The target was a glutaredoxin domain-containing protein from Spizellomycetales.

Target sequence: MAKPDNVVCEDGVCHIDFSKNKKAAASSSSQSDVSKQVEDAIAKHKVLIYSKTYCPYCDKAKALLKSKNVNYEIIELDTVKDGEKMHAHLKELSGQTTVPNIYINGKHIGGCSDLIELDQSGELDKLLQ

Starting minibinder sequence: QYSYYYFFELMKRLARQHDLFVFDEEIDAHRDFVSEALAQGQEEEARRTFYKIYNYVMRKLAQ

Computed backbone of the complex, before any changes:
């Protein structure tokens, strides 16, 4: 019987090496790669919401921004690859542990209540120009 | 016979026990949203909000 690809022999002892069978296993990116992805997205998009699909305050923030008729980008941390590492970097970068975590023009705006307050003051419309 | 409060506490315990990607702060925020919706007589909104996070937690436990 031919030796399977994932069998590794050393000093007459053979083991199954699961690392060679990685095409079937999910892999995650390094924290440094993910941290760069987060920072690149913040710089790339005029309006960016880090969100989770089940979050009602995220829904409120999305509705407010939709009412402004502007393009905004959403990253759903609970569905994307490496979302936990993205969330960990957002905590470090912004100091905010919760979603929604909102960036406009590369600047940390905060969460849903911060966005609403900014809109009520008229400053949100200025930022969205 | 169980209140929404019981299930929010259950979700926090299960999330910690199984290292789920959901934090106590997020579960508490959903509890507060549900409580406010109920106080305003918005029972369907409260139910939808509860089941969105509850179904997420149960799905992750089944994986």
């Amino acid at each position: 019987m031919a030796k399977p690809d994932n069998v590794v022999c050393e000093d007459g002892v053979c083991h199954i090496d699961f690392s060679k069978n990685k095409k079937a296993a999910a892999s995650s990116s390094s924290q440094s790669d993910v941290s760069k992805q987060v920072e690149d997205a913040i710089a790339k998009h005029k309006v960016l919401i880090y969100s989770k699909t089940y979050c009602p305050y995220c829904d409120k923030a999305k509705a407010l921004l939709k009412s402004k008729n502007v393009n905004y980008e959403i990253i759903e941390l609970d569905t994307v690859k490496d979302g936990e590492k993205m969330h960990a970097h957002l905590k470090e970068l912004s100091g905010q542990t919760t979603v929604p975590n909102i960036y406009i023009n590369g600047k940390h705006i905060g969460g849903c209540s911060d966005l609403i307050e900014l809109d009520q003051s008229g400053e949100l419309d200025k930022l969205l120009q | 016979q169980y209140s929404y409060y019981y299930f929010f506490e259950l979700m926090k315990r299960l999330a910690r026990q199984h290292d789920l990607f959901v934090f106590d702060e997020e579960i508490d925020a959903h509890r507060d949203f549900v409580s406010e919706a109920l106080a305003q007589g918005q029972e369907e909104e409260a139910r939808r909000t509860f089941y969105k996070i509850y179904n997420y937690v149960m799905r992750k436990l089944a994986q």

All structures and binding changes described here were predicted computationally, and none was observed experimentally.

In the first round, the binder with Glu26 to Asp was predicted to be a stronger hit than the starting design. Both side chains, in binder helix 2, packed against target Lys52 and formed a salt bridge with it. Elsewhere, binder Glu25 gained contact with target Thr98, while binder Tyr56 lost contact with target Asp78. The shorter acid may have held the same charge pair with less flexibility. This variant became the current lead.

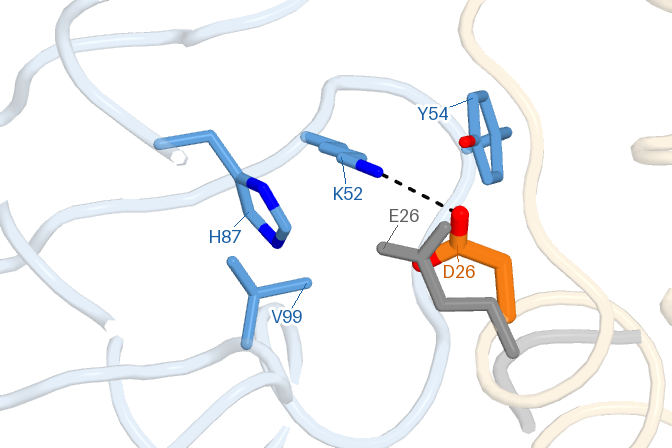
Glu26 to Asp, with the old side chain in gray, the new one in orange, and target Lys52, Tyr54, His87 and Val99 in blue. Only one of the repeated predictions is pictured each time, with dashes for its possible hydrogen bonds; the text counts only contacts that most of the models share.

Checked in silico, His18 to Asn looked like an even trade. Neither residue made a steady target contact from this position in helix 1, which probably explained the indifference. The mutation was not kept.

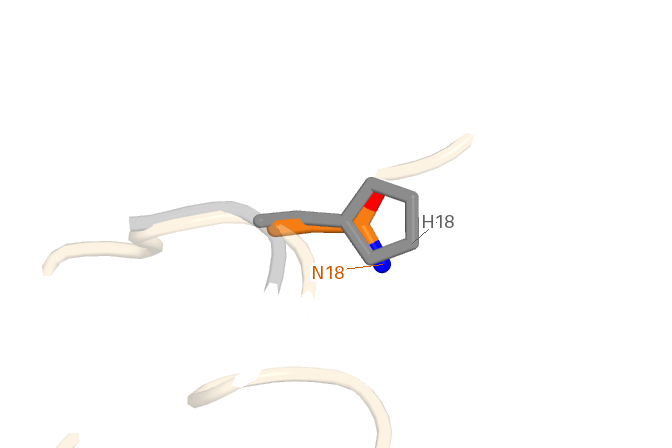
His18 to Asn, with no target residue near enough to be drawn.

Engineered into the current lead, Glu25 to Leu greatly loosened predicted binding. The helix 2 glutamate had hydrogen bonded to target Thr97 and rested against Thr98. Leucine, whose side chain cannot hydrogen bond, only grazed them, and the binder shifted, although its Tyr56 regained target Asp78. This threonine loop seemed to prefer a polar partner.

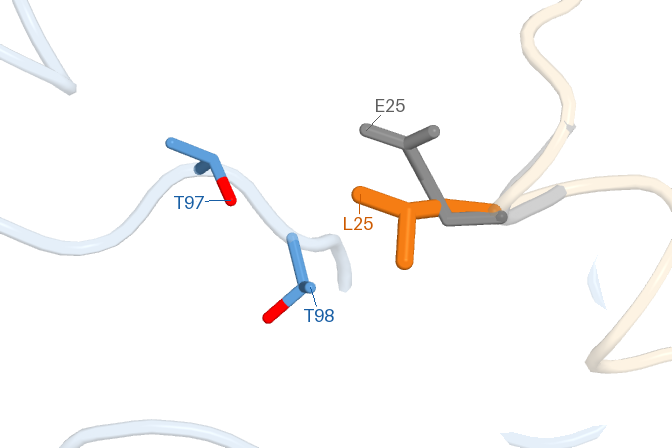
Glu25 to Leu beside target Thr97 and Thr98, with the old binder superimposed on the new pose.

Taken on its own, Lys52 to Ile in binder helix 3 appeared binding-neutral in the model. Isoleucine retained packing against target Tyr54 but gave up the salt bridge to Asp59. New contacts may have compensated: binder Val22 packed against target Tyr54, and binder Asp26 and Tyr56 hydrogen bonded to target Tyr54 and Asp78, respectively. The current lead kept its lysine.

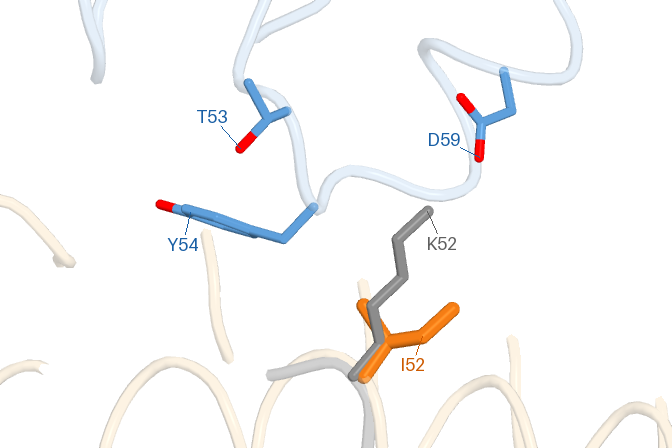
Binder Lys52 to Ile beside target Thr53, Tyr54 and Asp59.

With Asp19 to Glu and Phe33 to Asp, computed binding was severely impaired. Binder loop residue Asp19 had made no steady contact, whereas Phe33 in helix 2 had covered target Pro56 and Tyr57. The variant could not be placed reliably on the target. Putting a charge against those rings was the likelier cause, though the pair did not separate the two effects.

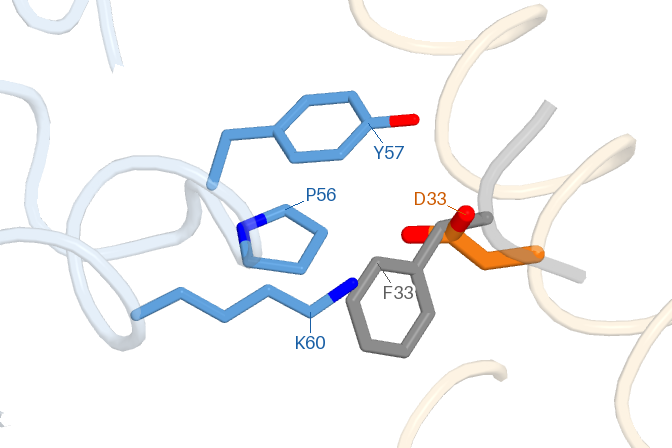
Phe33 to Asp beside target Pro56, Tyr57 and Lys60.

The combination of Ala29 to Ser and Tyr56 to Arg was predicted to underperform the current lead by a wide margin. Serine preserved the helix 2 contact with target Tyr57, and arginine in helix 3 stayed against target Tyr54 while adding a salt bridge to Asp78. Binder Glu25 also paired with target Lys91, but binder Phe21 lost target Leu77 and Asp78. The added charge pairs apparently could not offset the lost packing, although neither mutation could be blamed individually.

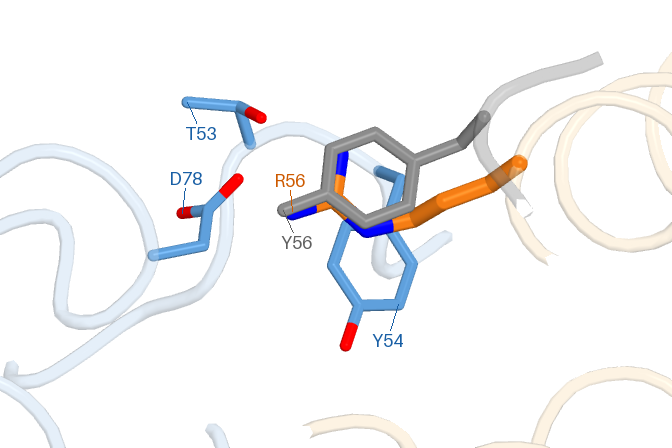
Tyr56 to Arg beside target Thr53, Tyr54 and Asp78.

In the next round, the binder with Ile53 to Gly was a stronger predicted hit than the current lead. Removing this helix 3 side chain ended its contact with target Tyr54, and binder His30 lost both its packing against that residue and its hydrogen bond to the Tyr54 backbone. In exchange, binder Tyr56 packed against and hydrogen bonded to target Asp78. That gain may have mattered, but the contacts did not fully explain the result. Gly53 was carried forward with Asp26.

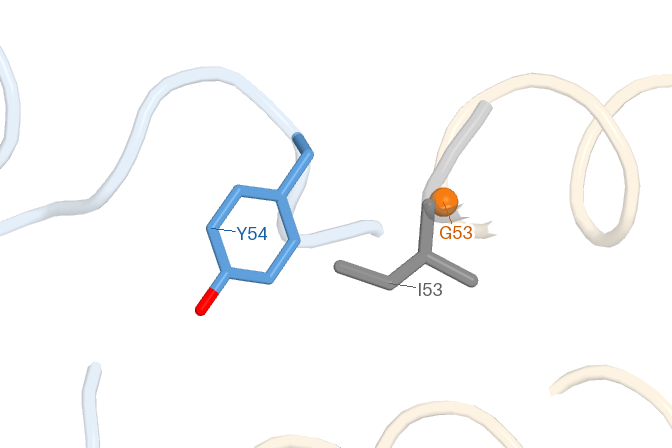
Ile53 to Gly beside target Tyr54.

Examined in silico, Tyr56 to Asn looked like a major downgrade. Asparagine still met target Tyr54, but the packing and hydrogen bond with Asp78 disappeared. It was presumably too short to span the two target loops as tyrosine had.

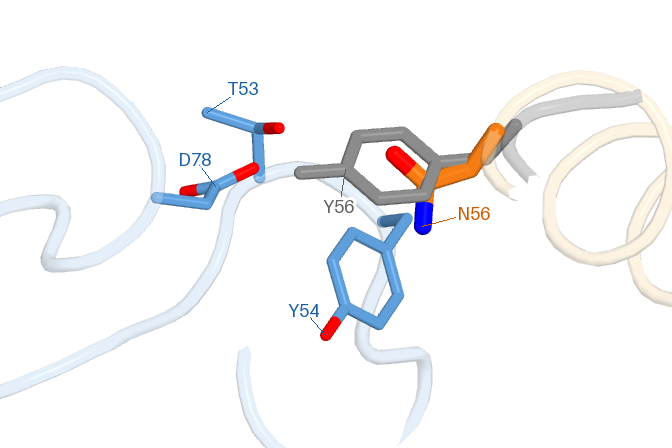
Tyr56 to Asn beside target Thr53, Tyr54 and Asp78.

Introduced into the current lead, Phe21 to Leu sharply weakened modelled binding. From the binder loop, phenylalanine had nestled among target Lys52, Leu77, Asp78, Gly83, Glu84 and His87, of which leucine reached only Glu84. Hydrophobicity alone thus seemed insufficient at a site where a broad, flat ring could lie against the carbon atoms of even the charged residues.

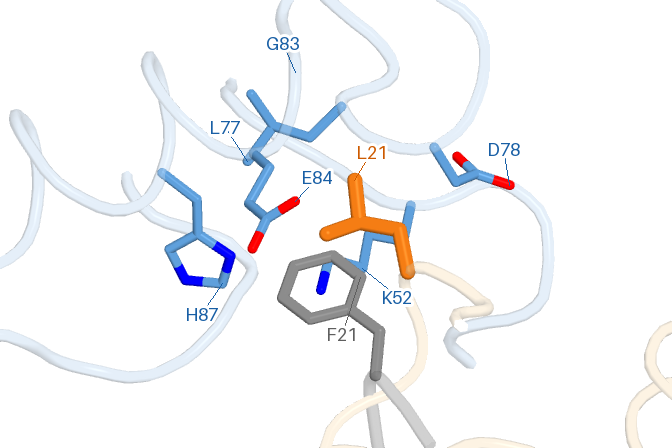
Phe21 to Leu among target Lys52, Leu77, Asp78, Gly83, Glu84 and His87.

By itself, Phe33 to Gly was predicted to disfavor binding strongly. Without the ring that had covered target Pro56 and Tyr57, no dependable binding arrangement emerged. Because glycine added no charge, this suggested that losing the ring could also have sufficed to undermine the earlier Asp33 variant.

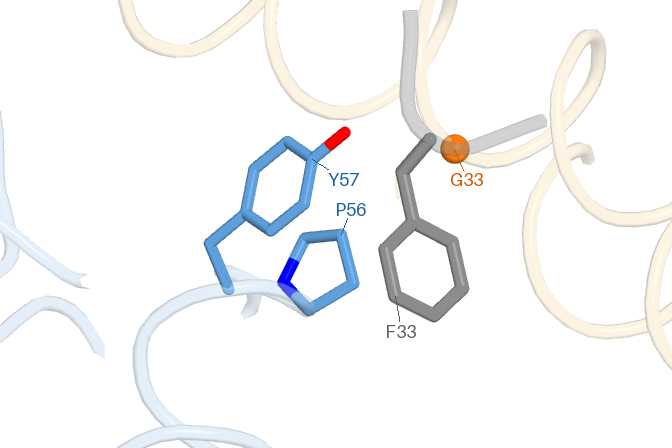
Phe33 to Gly beside target Pro56 and Tyr57, with the variant superimposed on the earlier design's pose.

Expected binding under His30 to Trp and Asp32 to Val, both in helix 2, was heavily impaired. Histidine had packed against target Pro56, which tryptophan only brushed, and binder position 32 remained at the fringe of target Tyr57. The bulky indole may have fitted poorly, but replacing an acid with valine, a modest helix former, could also have contributed.

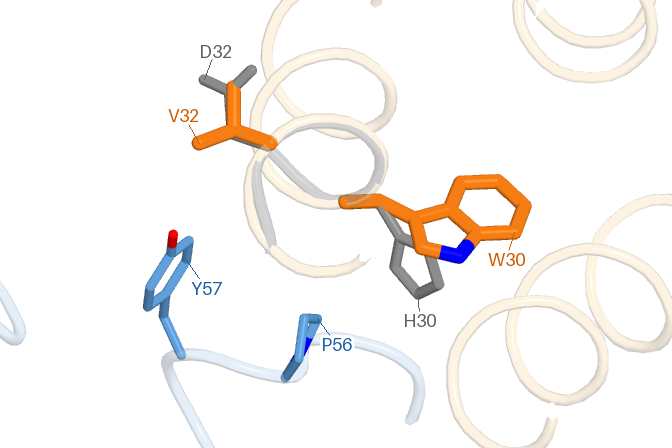
His30 to Trp and Asp32 to Val beside target Pro56 and Tyr57, with the old binder superimposed on the new pose.

Set against the current lead, Glu25 to Tyr fell far short in the predictions. Glutamate had lain against target Thr98, whereas the tyrosine variant had no reliable placement. Together with the leucine result, this suggested that the site suited a flexible carboxylate better than a largely hydrophobic side chain, even one bearing a hydroxyl.

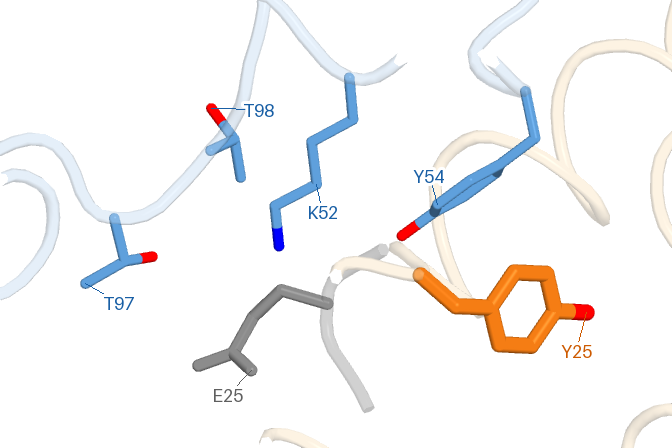
Glu25 to Tyr near target Lys52, Tyr54, Thr97 and Thr98, with the variant superimposed on the earlier design's pose.

The binder with Val22 to Leu and His30 to Phe was computed to be a much weaker hit than the current lead. In the binder loop, leucine turned a marginal contact with target Tyr54 into packing, while phenylalanine met both Tyr54 and Pro56. Binder Tyr56, however, no longer packed against target Asp78. Extra bulk around Tyr54 may have disturbed that neighboring contact, though neither mutation was tested alone.

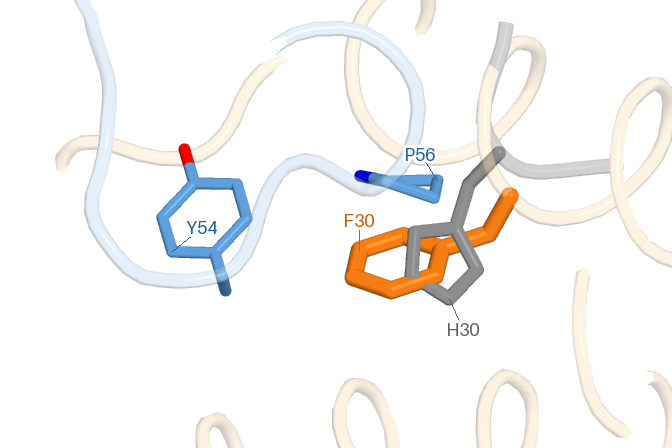
His30 to Phe beside target Tyr54 and Pro56.

Checked together in silico, His30 to Asn and Gly53 to Leu looked like an upgrade. Asparagine only skimmed target Tyr54 and Pro56, giving up histidine's packing against the proline, while leucine supplied a Tyr54 contact that glycine had lacked. Since isoleucine had fared worse than glycine here, the benefit may have depended on leucine's different branching or on a smaller residue at position 30. Neither could be credited separately, and both entered the current lead.

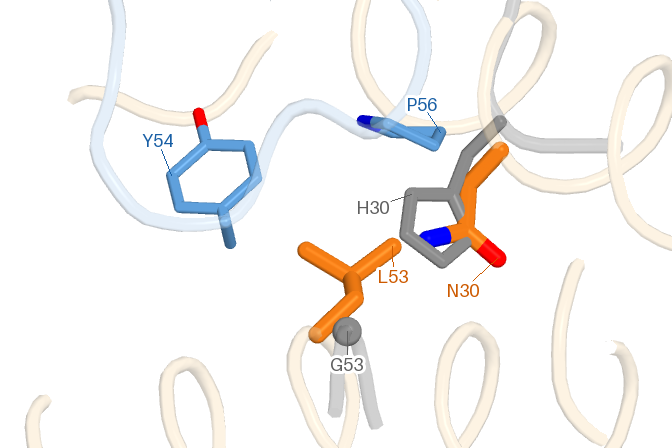
His30 to Asn and Gly53 to Leu beside target Tyr54 and Pro56.

Built into the current lead, Phe23 to Pro and Lys52 to Arg roughly preserved predicted binding. Proline lost the binder loop's contact from position 23 to target His87 and lay only lightly against target Lys52 and Tyr54. Arginine maintained the Tyr54 packing and Asp59 salt bridge, but not lysine's hydrogen bond to the target Thr53 backbone. Binder Phe33 gained contact with target Lys60, perhaps balancing these losses. Neither mutation was retained.

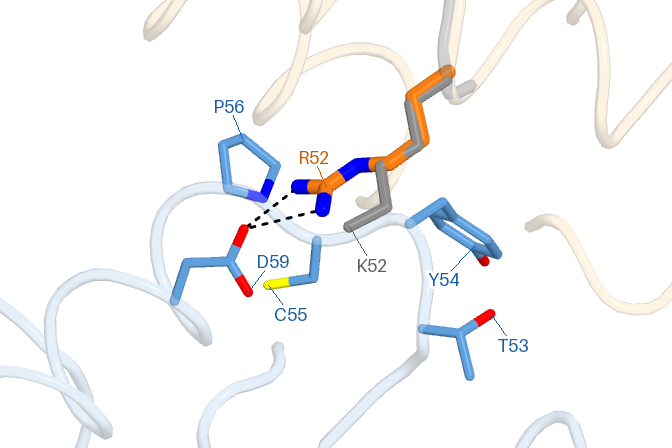
Binder Lys52 to Arg beside target Thr53, Tyr54, Cys55, Pro56 and Asp59.

Taken alone, Phe21 to Ser appeared to disfavor binding in the model. Serine touched and hydrogen bonded to target Glu84 but left the rest of the ring's site vacant. Binder Phe23 lost target His87, and binder Glu25 exchanged target Thr98 for a salt bridge with Lys91. As with leucine, a smaller side chain seemed unable to replace the ring's broad packing.

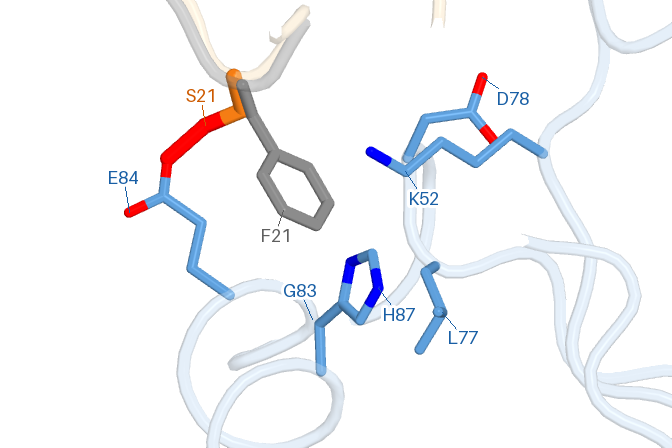
Phe21 to Ser among target Lys52, Leu77, Asp78, Gly83, Glu84 and His87.

The best design overall differed from the start by Glu26 to Asp, His30 to Asn and Ile53 to Leu, the last reached by way of glycine. It was predicted to bind far better than the starting minibinder, and its interface was modelled with confidence.

Final sequence: QYSYYYFFELMKRLARQHDLFVFDEDIDANRDFVSEALAQGQEEEARRTFYKLYNYVMRKLAQ

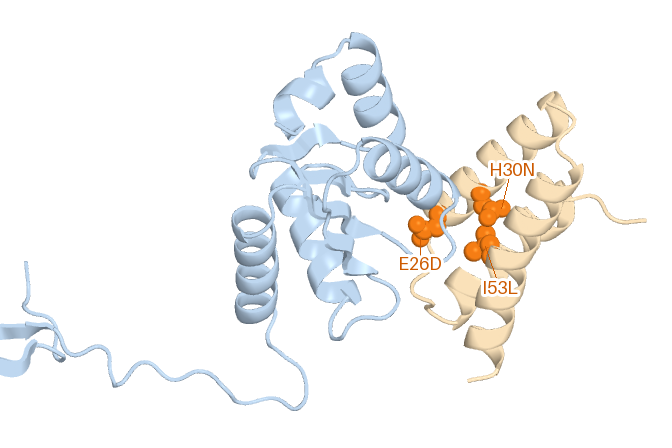
The whole final complex, with the target in pale blue, the binder in pale orange and side chains that differ from the start as orange spheres.

Overall, the predictions favored a binder with three aromatic anchors: Phe21 in the site lined by target Lys52, Leu77, Asp78, Gly83, Glu84 and His87; Phe33 over target Pro56 and Tyr57; and Tyr56 spanning target Tyr54 and Asp78. They also favored two acids, Glu25 beside target Thr98 and the short Asp26 paired with target Lys52. Around target Tyr54, the preferred combination was leucine at binder position 53 with a small, polar asparagine at 30. Binder positions 18, 23 and 52 tolerated the replacements tried. The predictions argued against shrinking or charging the anchors, placing hydrophobic residues at position 25 and, on the evidence of paired mutations only, putting larger aromatic rings at position 30.